The nanobody covered a mixed surface on its target, NADH dehydrogenase [ubiquinone] 1 alpha subcomplex assembly factor 3 from Coemansia: strands presenting a glutamate and a phenylalanine, a helix bearing isoleucines, and the loop after that helix. Every structure and every effect on binding described here was computed rather than measured.

Target sequence: MFQADAAMLSVVENLATGFRLSNDHTVYGPLLIVNNEAFSLKIPPPQPDASGRVLNPLTLLDPDALAILSIVTPKPELVVVGGGAGIAPLSHRAREYLTSIGLNVELANSKNASSTYNTLSEEGRNAALLAIPAGVSA

Starting nanobody: QLQLVESGGGLVQAGGSMRLSCAASGFTGTYLLGWHRQAPGKQRELVAKIFSGATFYDDSVKGRFTISRDNTKNTVYLQMNSLKVEDTAVYYCAARDIASGYREPYWGQGTQVTVSS

Predicted structure:
């Protein structure tokens, strides 16, 4: 298979609180990678529910944080979503937004999401990565 | 035509603070905004970037520098705290049209920041 010549951004290590990237930078907290650009996202602090469980940050994600996905050229084929320690659902508003702009979503834990993103990127596919640090409970 | 004008640079003692501003005019597209710097004898490097509420910082400035944008003034800022001598550089405002697929950024003329010990 012909390998792309351009340097690609990959996740080299999942940390409990963040991600180490192939450009020697570290992102703490939620990560977005789109068109080879990495960003740190701010998501409101999760609150415990009635049973004392803390909600996964993806359930609180405001679609405004994802606006870049509808604007960039070329548009990603899909977004791989990492829920931290496990699979977590996106907020209702974020799911509706991604559907409205026609992006396919692949859900996984963050280690698998990072690995999937790295593989797709190495294959020359245009995938975006949205991931919560691996130490966060789904 | 897009134009970027930096201001706010100058001389500051180590440990001090400084705020850079970049006034943008002629926006005709959707831009990823950022600050880069170039120290003497080094390549220009990304310091920080912002799009909407999403940001990115170089590890060397994380926790000390804050990028922000005032959409009402079409101005991007870089608040620099706890400055170190190694922060000495020419700082450039940059804008890249992320909707067009053209990857070359627009650059300002730069503003010198000098941090003395």
């Amino acid at each position: 298979m012909f390998q792309a010549d351009a340097a690609m951004l990959s996740v080299v290590e999942n940390l409990a609180t963040g991600f180490r990237l192939s450009n020697d930078h570290t992102v703490y907290g939620p990560l977005l990678i789109v068109n080879n650009e990495a960003f740190s996202l701010k998501i409101p602090p999760p609150q415990p529910d009635a049973s004392g469980r803390v909600l996964n940050p993806l359930t609180l994600l405001d679609p405004d944080a994802l606006a870049i996905l509808s604007i960039v050229t070329p548009k990603p084929e899909l977004v791989v979503v990492g829920g931290g320690a496990g699979i977590a659902p996106l907020s209702h508003r974020a799911r509706e937004y991604l559907t409205s702009i026609g992006l396919n979503v692949e859900l996984a834990n963050s280690k698998n999401a990072s690995s999937t993103y790295n593989t797709l990127s190495e294959e020359g596919r245009n995938a975006a990565l949205l991931a919560i640090p691996a130490g966060v409970s789904a | 035509q897009l134009q970027l004008v930096e201001s706010g640079g100058g001389l500051v003692q180590a440990g001090g603070s400084m705020r850079l501003s970049c006034a943008a005019s002629g926006f005709t597209g959707t831009y990823l905004l950022g600050w880069h710097r170039q120290a003497p004898g080094k390549q220009r490097e990304l310091v920080a970037k912002i799009f909407s509420g999403a940001t990115f910082y170089d590890d060397s400035v994380k926790g000390r520098f804050t990028i922000s944008r005032d959409n009402t003034k079409n101005t991007v800022y870089l608040q620099m705290n706890s400055l170190k001598v190694e922060d000495t550089a020419v700082y450039y405002c940059a804008a890249r049209d992320i909707a067009s697929g053209y990857r070359e950024p627009y650059w300002g003329q730069g503003t010198q920041v000098t941090v003395s010990s």

Numbering ran sequentially along each chain, without an antibody scheme. The binder's Lys49 and Arg96 formed salt bridges with target Glu37, while its Leu32, Lys49 and Ala54 rested against target Phe39. Binder Phe51 and Ile98 covered the helix. Each candidate carried replacements in the binder and was compared with the incumbent, the best design so far.

The first candidate, L32R/K49R, changed CDR1 Leu32 and CDR2 Lys49, two partners of target Phe39. It was predicted to bind far worse, and no reliable pose emerged. Arginine preserved the charge at position 49, but two bulky cationic groups may have fitted poorly around the aromatic ring.

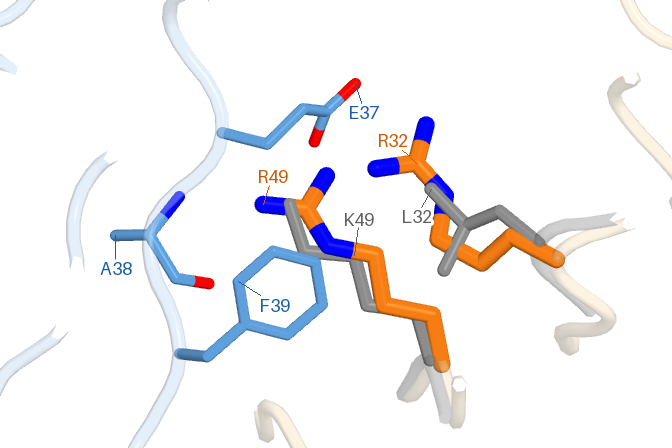
L32R/K49R overlaid on the incumbent's pose near target Glu37, Ala38 and Phe39, with old side chains gray, new ones orange and target residues blue. Here and below, any dashes link polar atoms that lie close in one sampled model; the text goes by what most predictions agree on, which may be fewer bonds.

K49F/S52F put rings in place of the salt-bridging Lys49 and of Ser52, which grazed target Asp64. By the model, binding became much less likely, and the binder could not be placed with confidence. Losing the charge pair with target Glu37 was a plausible cause, as was added bulk at either position.

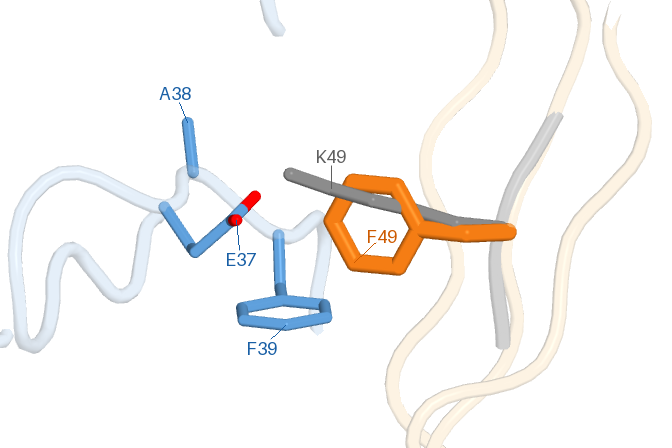
K49F overlaid on the incumbent's pose beside target Glu37, Ala38 and Phe39.

L33V/G101V altered CDR1 Leu33, which had no consistent target contact, and CDR3 Gly101, which brushed target Thr73. The modelled interface improved greatly, and this candidate became the incumbent. Val33 only skimmed target Phe2, and Val101 stayed marginal. Elsewhere, however, binder Leu32 and His36 gained contact with target Phe2, and binder Phe51 with target Phe39, while some packing on target His25 and Ala38 disappeared. The valines may have acted indirectly, by adjusting the binder's loops.

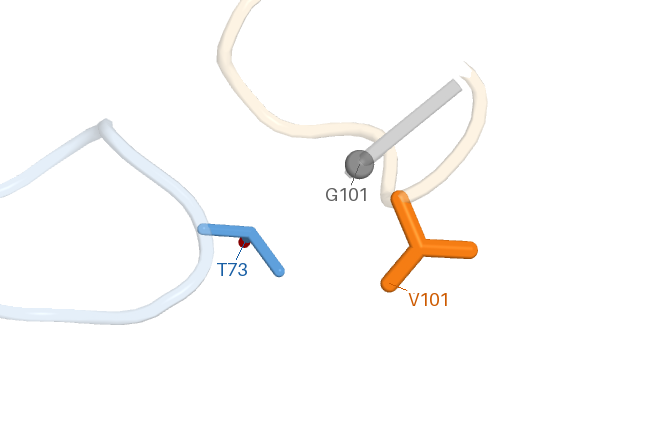
G101V beside target Thr73.

I98L/A99L changed two CDR3 residues whose backbones hydrogen-bonded to target Thr73; Ile98 also lay against target Ile68, Ile71 and Val72. The candidate was far inferior by the score and lacked a dependable pose. Losing beta branching at 98 or adding bulk at 99 may have disturbed the backbone pairing.

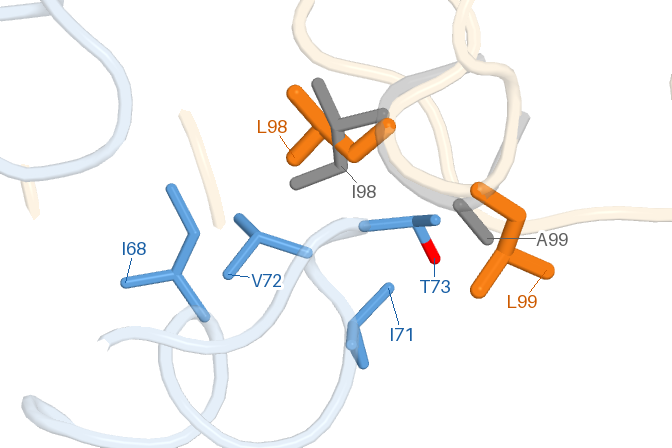
I98L/A99L with target Ile68, Ile71, Val72 and Thr73.

F51I/P105M replaced the CDR2 ring touching target Phe39, Ile68 and Ile71, along with a CDR3 proline touching target Phe2. The pair was predicted to diminish binding sharply, leaving the pose uncertain. Isoleucine perhaps could not span strand and helix, and methionine may have loosened a loop that proline had restrained.

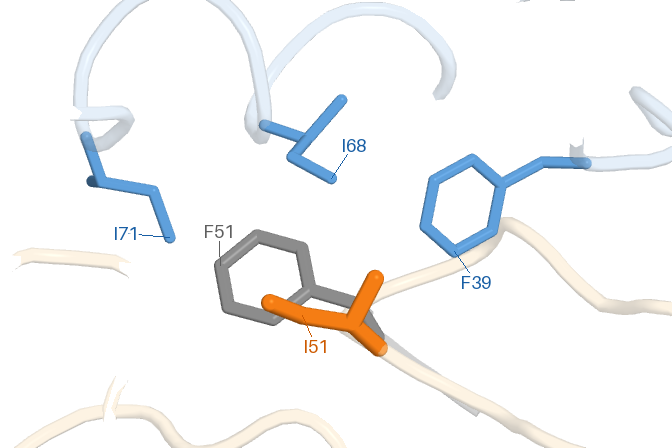
F51I among target Phe39, Ile68 and Ile71.

In G53L/S100T, the outgoing CDR2 glycine had no steady partner, and the CDR3 serine lightly touched target Thr73. This candidate was predicted to bind better, and both replacements were carried forward. Leu53 met target Asp64 and Ala65 on the helix and made a backbone hydrogen bond with target Lys42, although binder Phe51 lost contact with target Phe39. Thr100 remained peripheral. The newly covered surface offered a reasonable explanation, but neither replacement was tested alone.

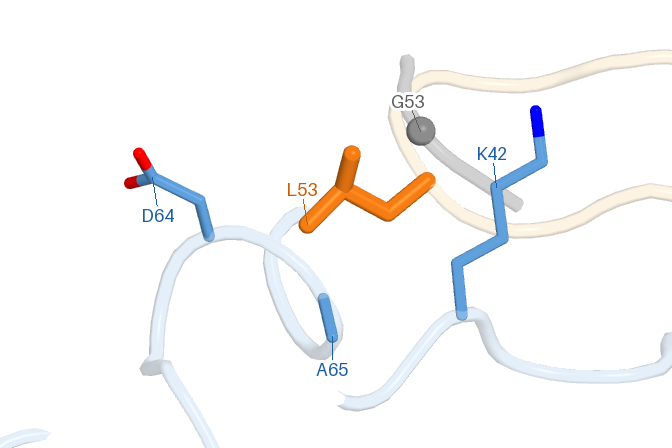
G53L with target Lys42, Asp64 and Ala65.

A54T/I98V enlarged the CDR2 alanine on target Phe39 and shortened the isoleucine on target Ile68, Ile71 and Val72. The modelled interface deteriorated severely. Thr54 still touched the ring; Val98 kept target Val72 and the backbone bond to target Thr73 but reached neither isoleucine. Binder Leu32 also lost a contact with target Glu37. Either a polar, branched group beside the ring or thinner helix coverage could have been responsible.

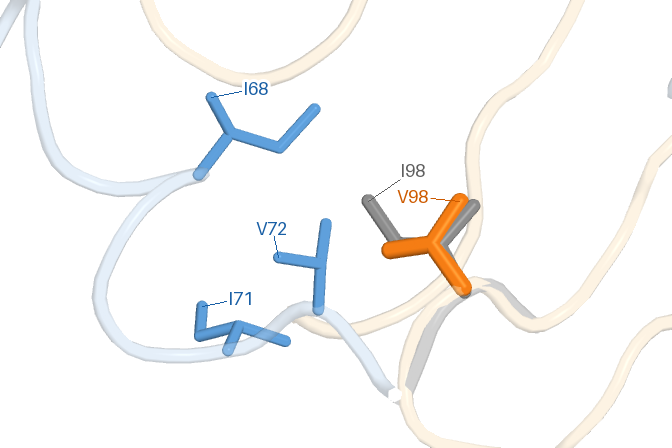
I98V with target Ile68, Ile71 and Val72.

A94V/P105I changed residues at opposite ends of CDR3, both in contact with target Phe2. Predicted binding was about the same, so the incumbent stayed. Both new side chains retained that contact, and binder Phe51 picked up target Ala67. This spot seemed to accept larger aliphatic groups without rewarding them.

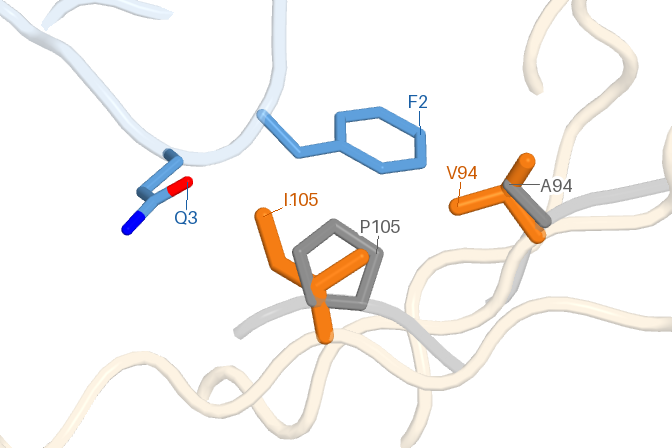
A94V/P105I beside target Phe2 and Gln3.

L32F/Y102D replaced the leucine nestled among target Phe2, Glu37 and Phe39, and a CDR3 tyrosine resting on target Ala4. By the score, it was greatly inferior. Phe32 kept only target Glu37, and Asp102 scarcely reached target Ala4. Binder His36 and Lys49 lost target Phe2, while binder Ile98 traded its bond to target Thr73 for contacts with target Asn35 and Glu37. The larger ring may have pushed the binder out of register, though the new charge could also have mattered.

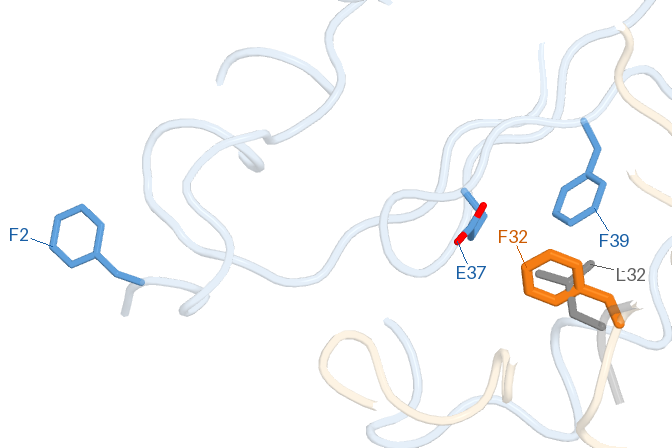
L32F among target Phe2, Glu37 and Phe39.

L53V/Y102E trimmed the leucine adjoining target Lys42, Asp64 and Ala65, and again exchanged the tyrosine on target Ala4 for an acid. The prediction hardly moved, and neither replacement was kept. Val53 touched only target Ala65, and Glu102 had no lasting contact. Tolerance of an acid here suggested, without proving, that Phe32 had been the previous candidate's main problem.

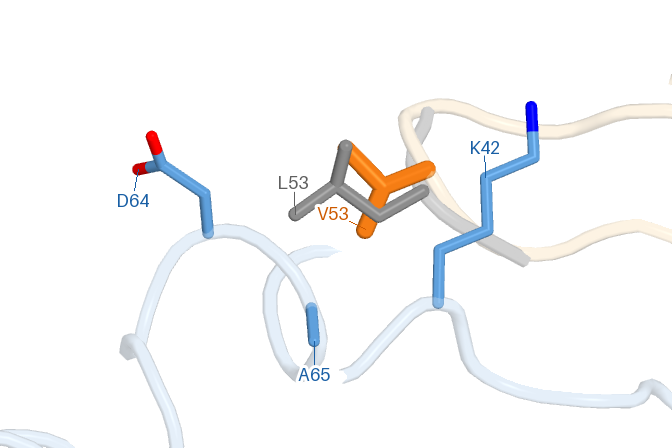
L53V with target Lys42, Asp64 and Ala65.

K49Q/F56Q placed two glutamines in CDR2. Lys49 by now touched target Phe2 and Phe39 and bonded to the backbone of target Ala38, besides forming its salt bridge; Phe56 covered target His25, Val27 and Ala38. The candidate was predicted to bind worse. Gln49 hydrogen-bonded to target Glu37, Gln56 made only glancing contacts, and binder Leu32 and Pro105 lost target Phe2. Neutral amides apparently substituted only partly for a charge and a ring.

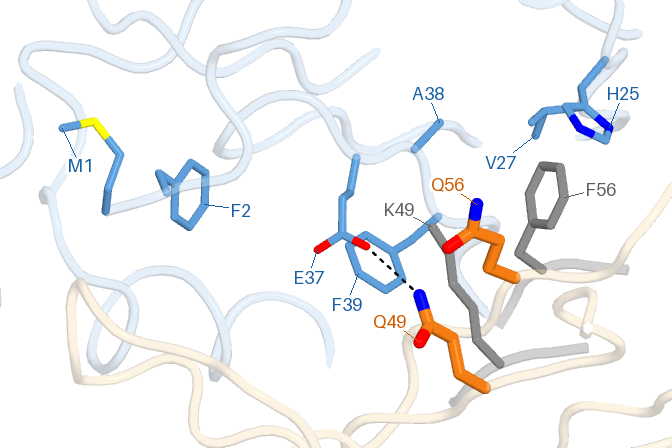
K49Q/F56Q with target Phe2, His25, Val27, Glu37, Ala38 and Phe39.

D58H/T100S involved two rim residues, Asp58 just reaching target His25 and Thr100 just reaching target Thr73. Binding was about as likely as before, by the model, and the incumbent remained. The new side chains were equally peripheral, which probably explained the indifference, although binder Lys49 and Pro105 lost contact with target Phe2.

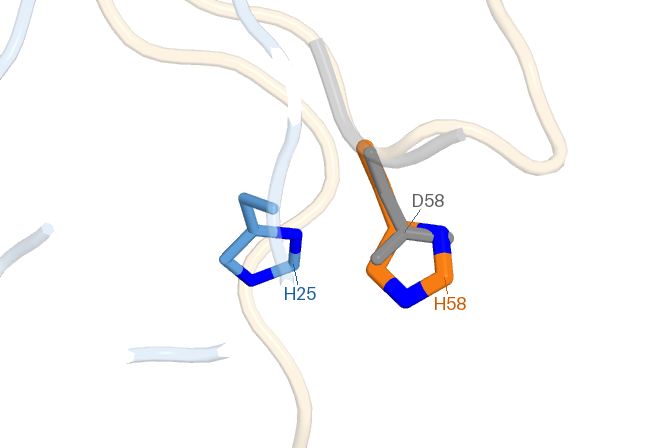
D58H beside target His25.

K49V/R96M replaced both partners of target Glu37, each of which also touched target Phe2. Predicted binding fell steeply, with no trustworthy pose. Nonpolar side chains would presumably have covered the carboxylate without compensating its charge.

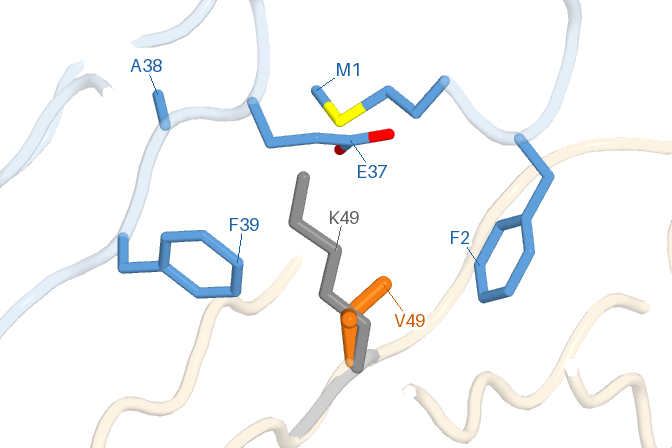
K49V overlaid on the incumbent's pose near target Phe2, Glu37, Ala38 and Phe39.

T30S/I98V removed one carbon each from CDR1 Thr30, on target Ile71, and from Ile98, on target Ile68, Ile71 and Val72. The pair was predicted to boost binding and was adopted. Ser30 now only brushed the helix, and Val98 kept just target Val72 and the backbone bond to target Thr73. Elsewhere, binder Phe51 regained target Phe39, binder Arg96 bonded to the backbone of target Met1, and binder Tyr102 reached target Gln3. The smaller residues may have let the binder settle differently. Since I98V had fared badly alongside A54T, Thr54 became the likelier cause of that earlier loss.

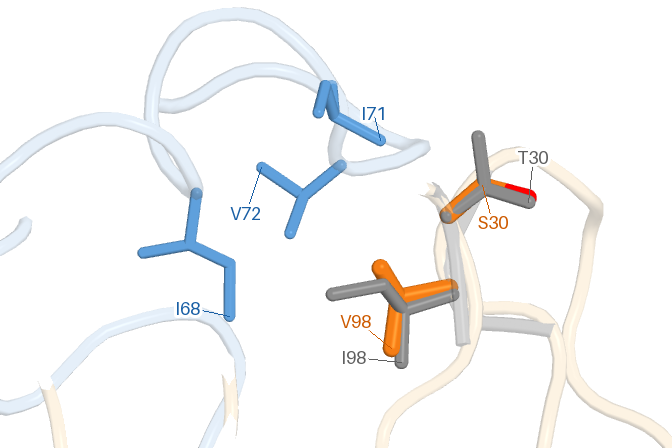
T30S/I98V with target Ile68, Ile71 and Val72.

V33E/F51V changed Val33, at the fringe of target Phe2, and Phe51, which spanned target Phe39, Ala67, Ile68 and Ile71. The model judged this candidate much less likely to bind and found no convincing pose. Valine was probably too short for that patch, and a charge at the largely noncontacting position 33 may have unsettled the binder itself.

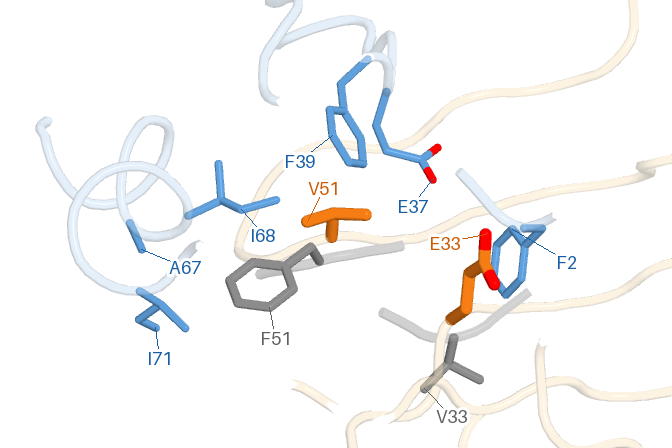
V33E/F51V overlaid on the incumbent's pose near target Phe2, Phe39, Ala67, Ile68 and Ile71.

The best design overall was therefore T30S/L33V/G53L/I98V/S100T/G101V. It had a confidently modelled interface and was predicted to bind far better than the starting nanobody.

Final sequence: QLQLVESGGGLVQAGGSMRLSCAASGFTGSYLVGWHRQAPGKQRELVAKIFSLATFYDDSVKGRFTISRDNTKNTVYLQMNSLKVEDTAVYYCAARDVATVYREPYWGQGTQVTVSS

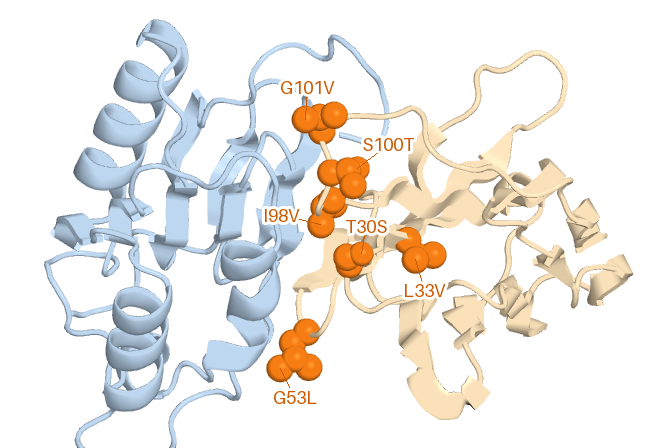
The whole final complex, with the target pale blue, the binder pale orange and side chains that differ from the start as orange spheres.

The predictions favored a binder that met target Glu37 with positive charge, supplied by Lys49 and Arg96, and surrounded it with closely fitted hydrophobic groups. On the binder, these were Leu32 between target Phe2 and Phe39, a small Ala54 beside the latter, an aromatic Phe51 bridging strand and helix, and Phe56 over target His25 and Val27. Backbone hydrogen bonds tied binder Thr55 to target Ser40, and binder Val98 and Ala99 to target Thr73. The preferred designs also had valines at binder positions 33 and 101, an aliphatic residue at 53 and a beta-branched one at 98, whereas 58, 94, 100, 102 and 105 tolerated some variation.

Because replacements came in pairs, the cautions remained inferences. The predictions disfavored candidates that replaced binder Lys49, removed the ring at 51, enlarged 32 or 54, or put leucines at 98 and 99.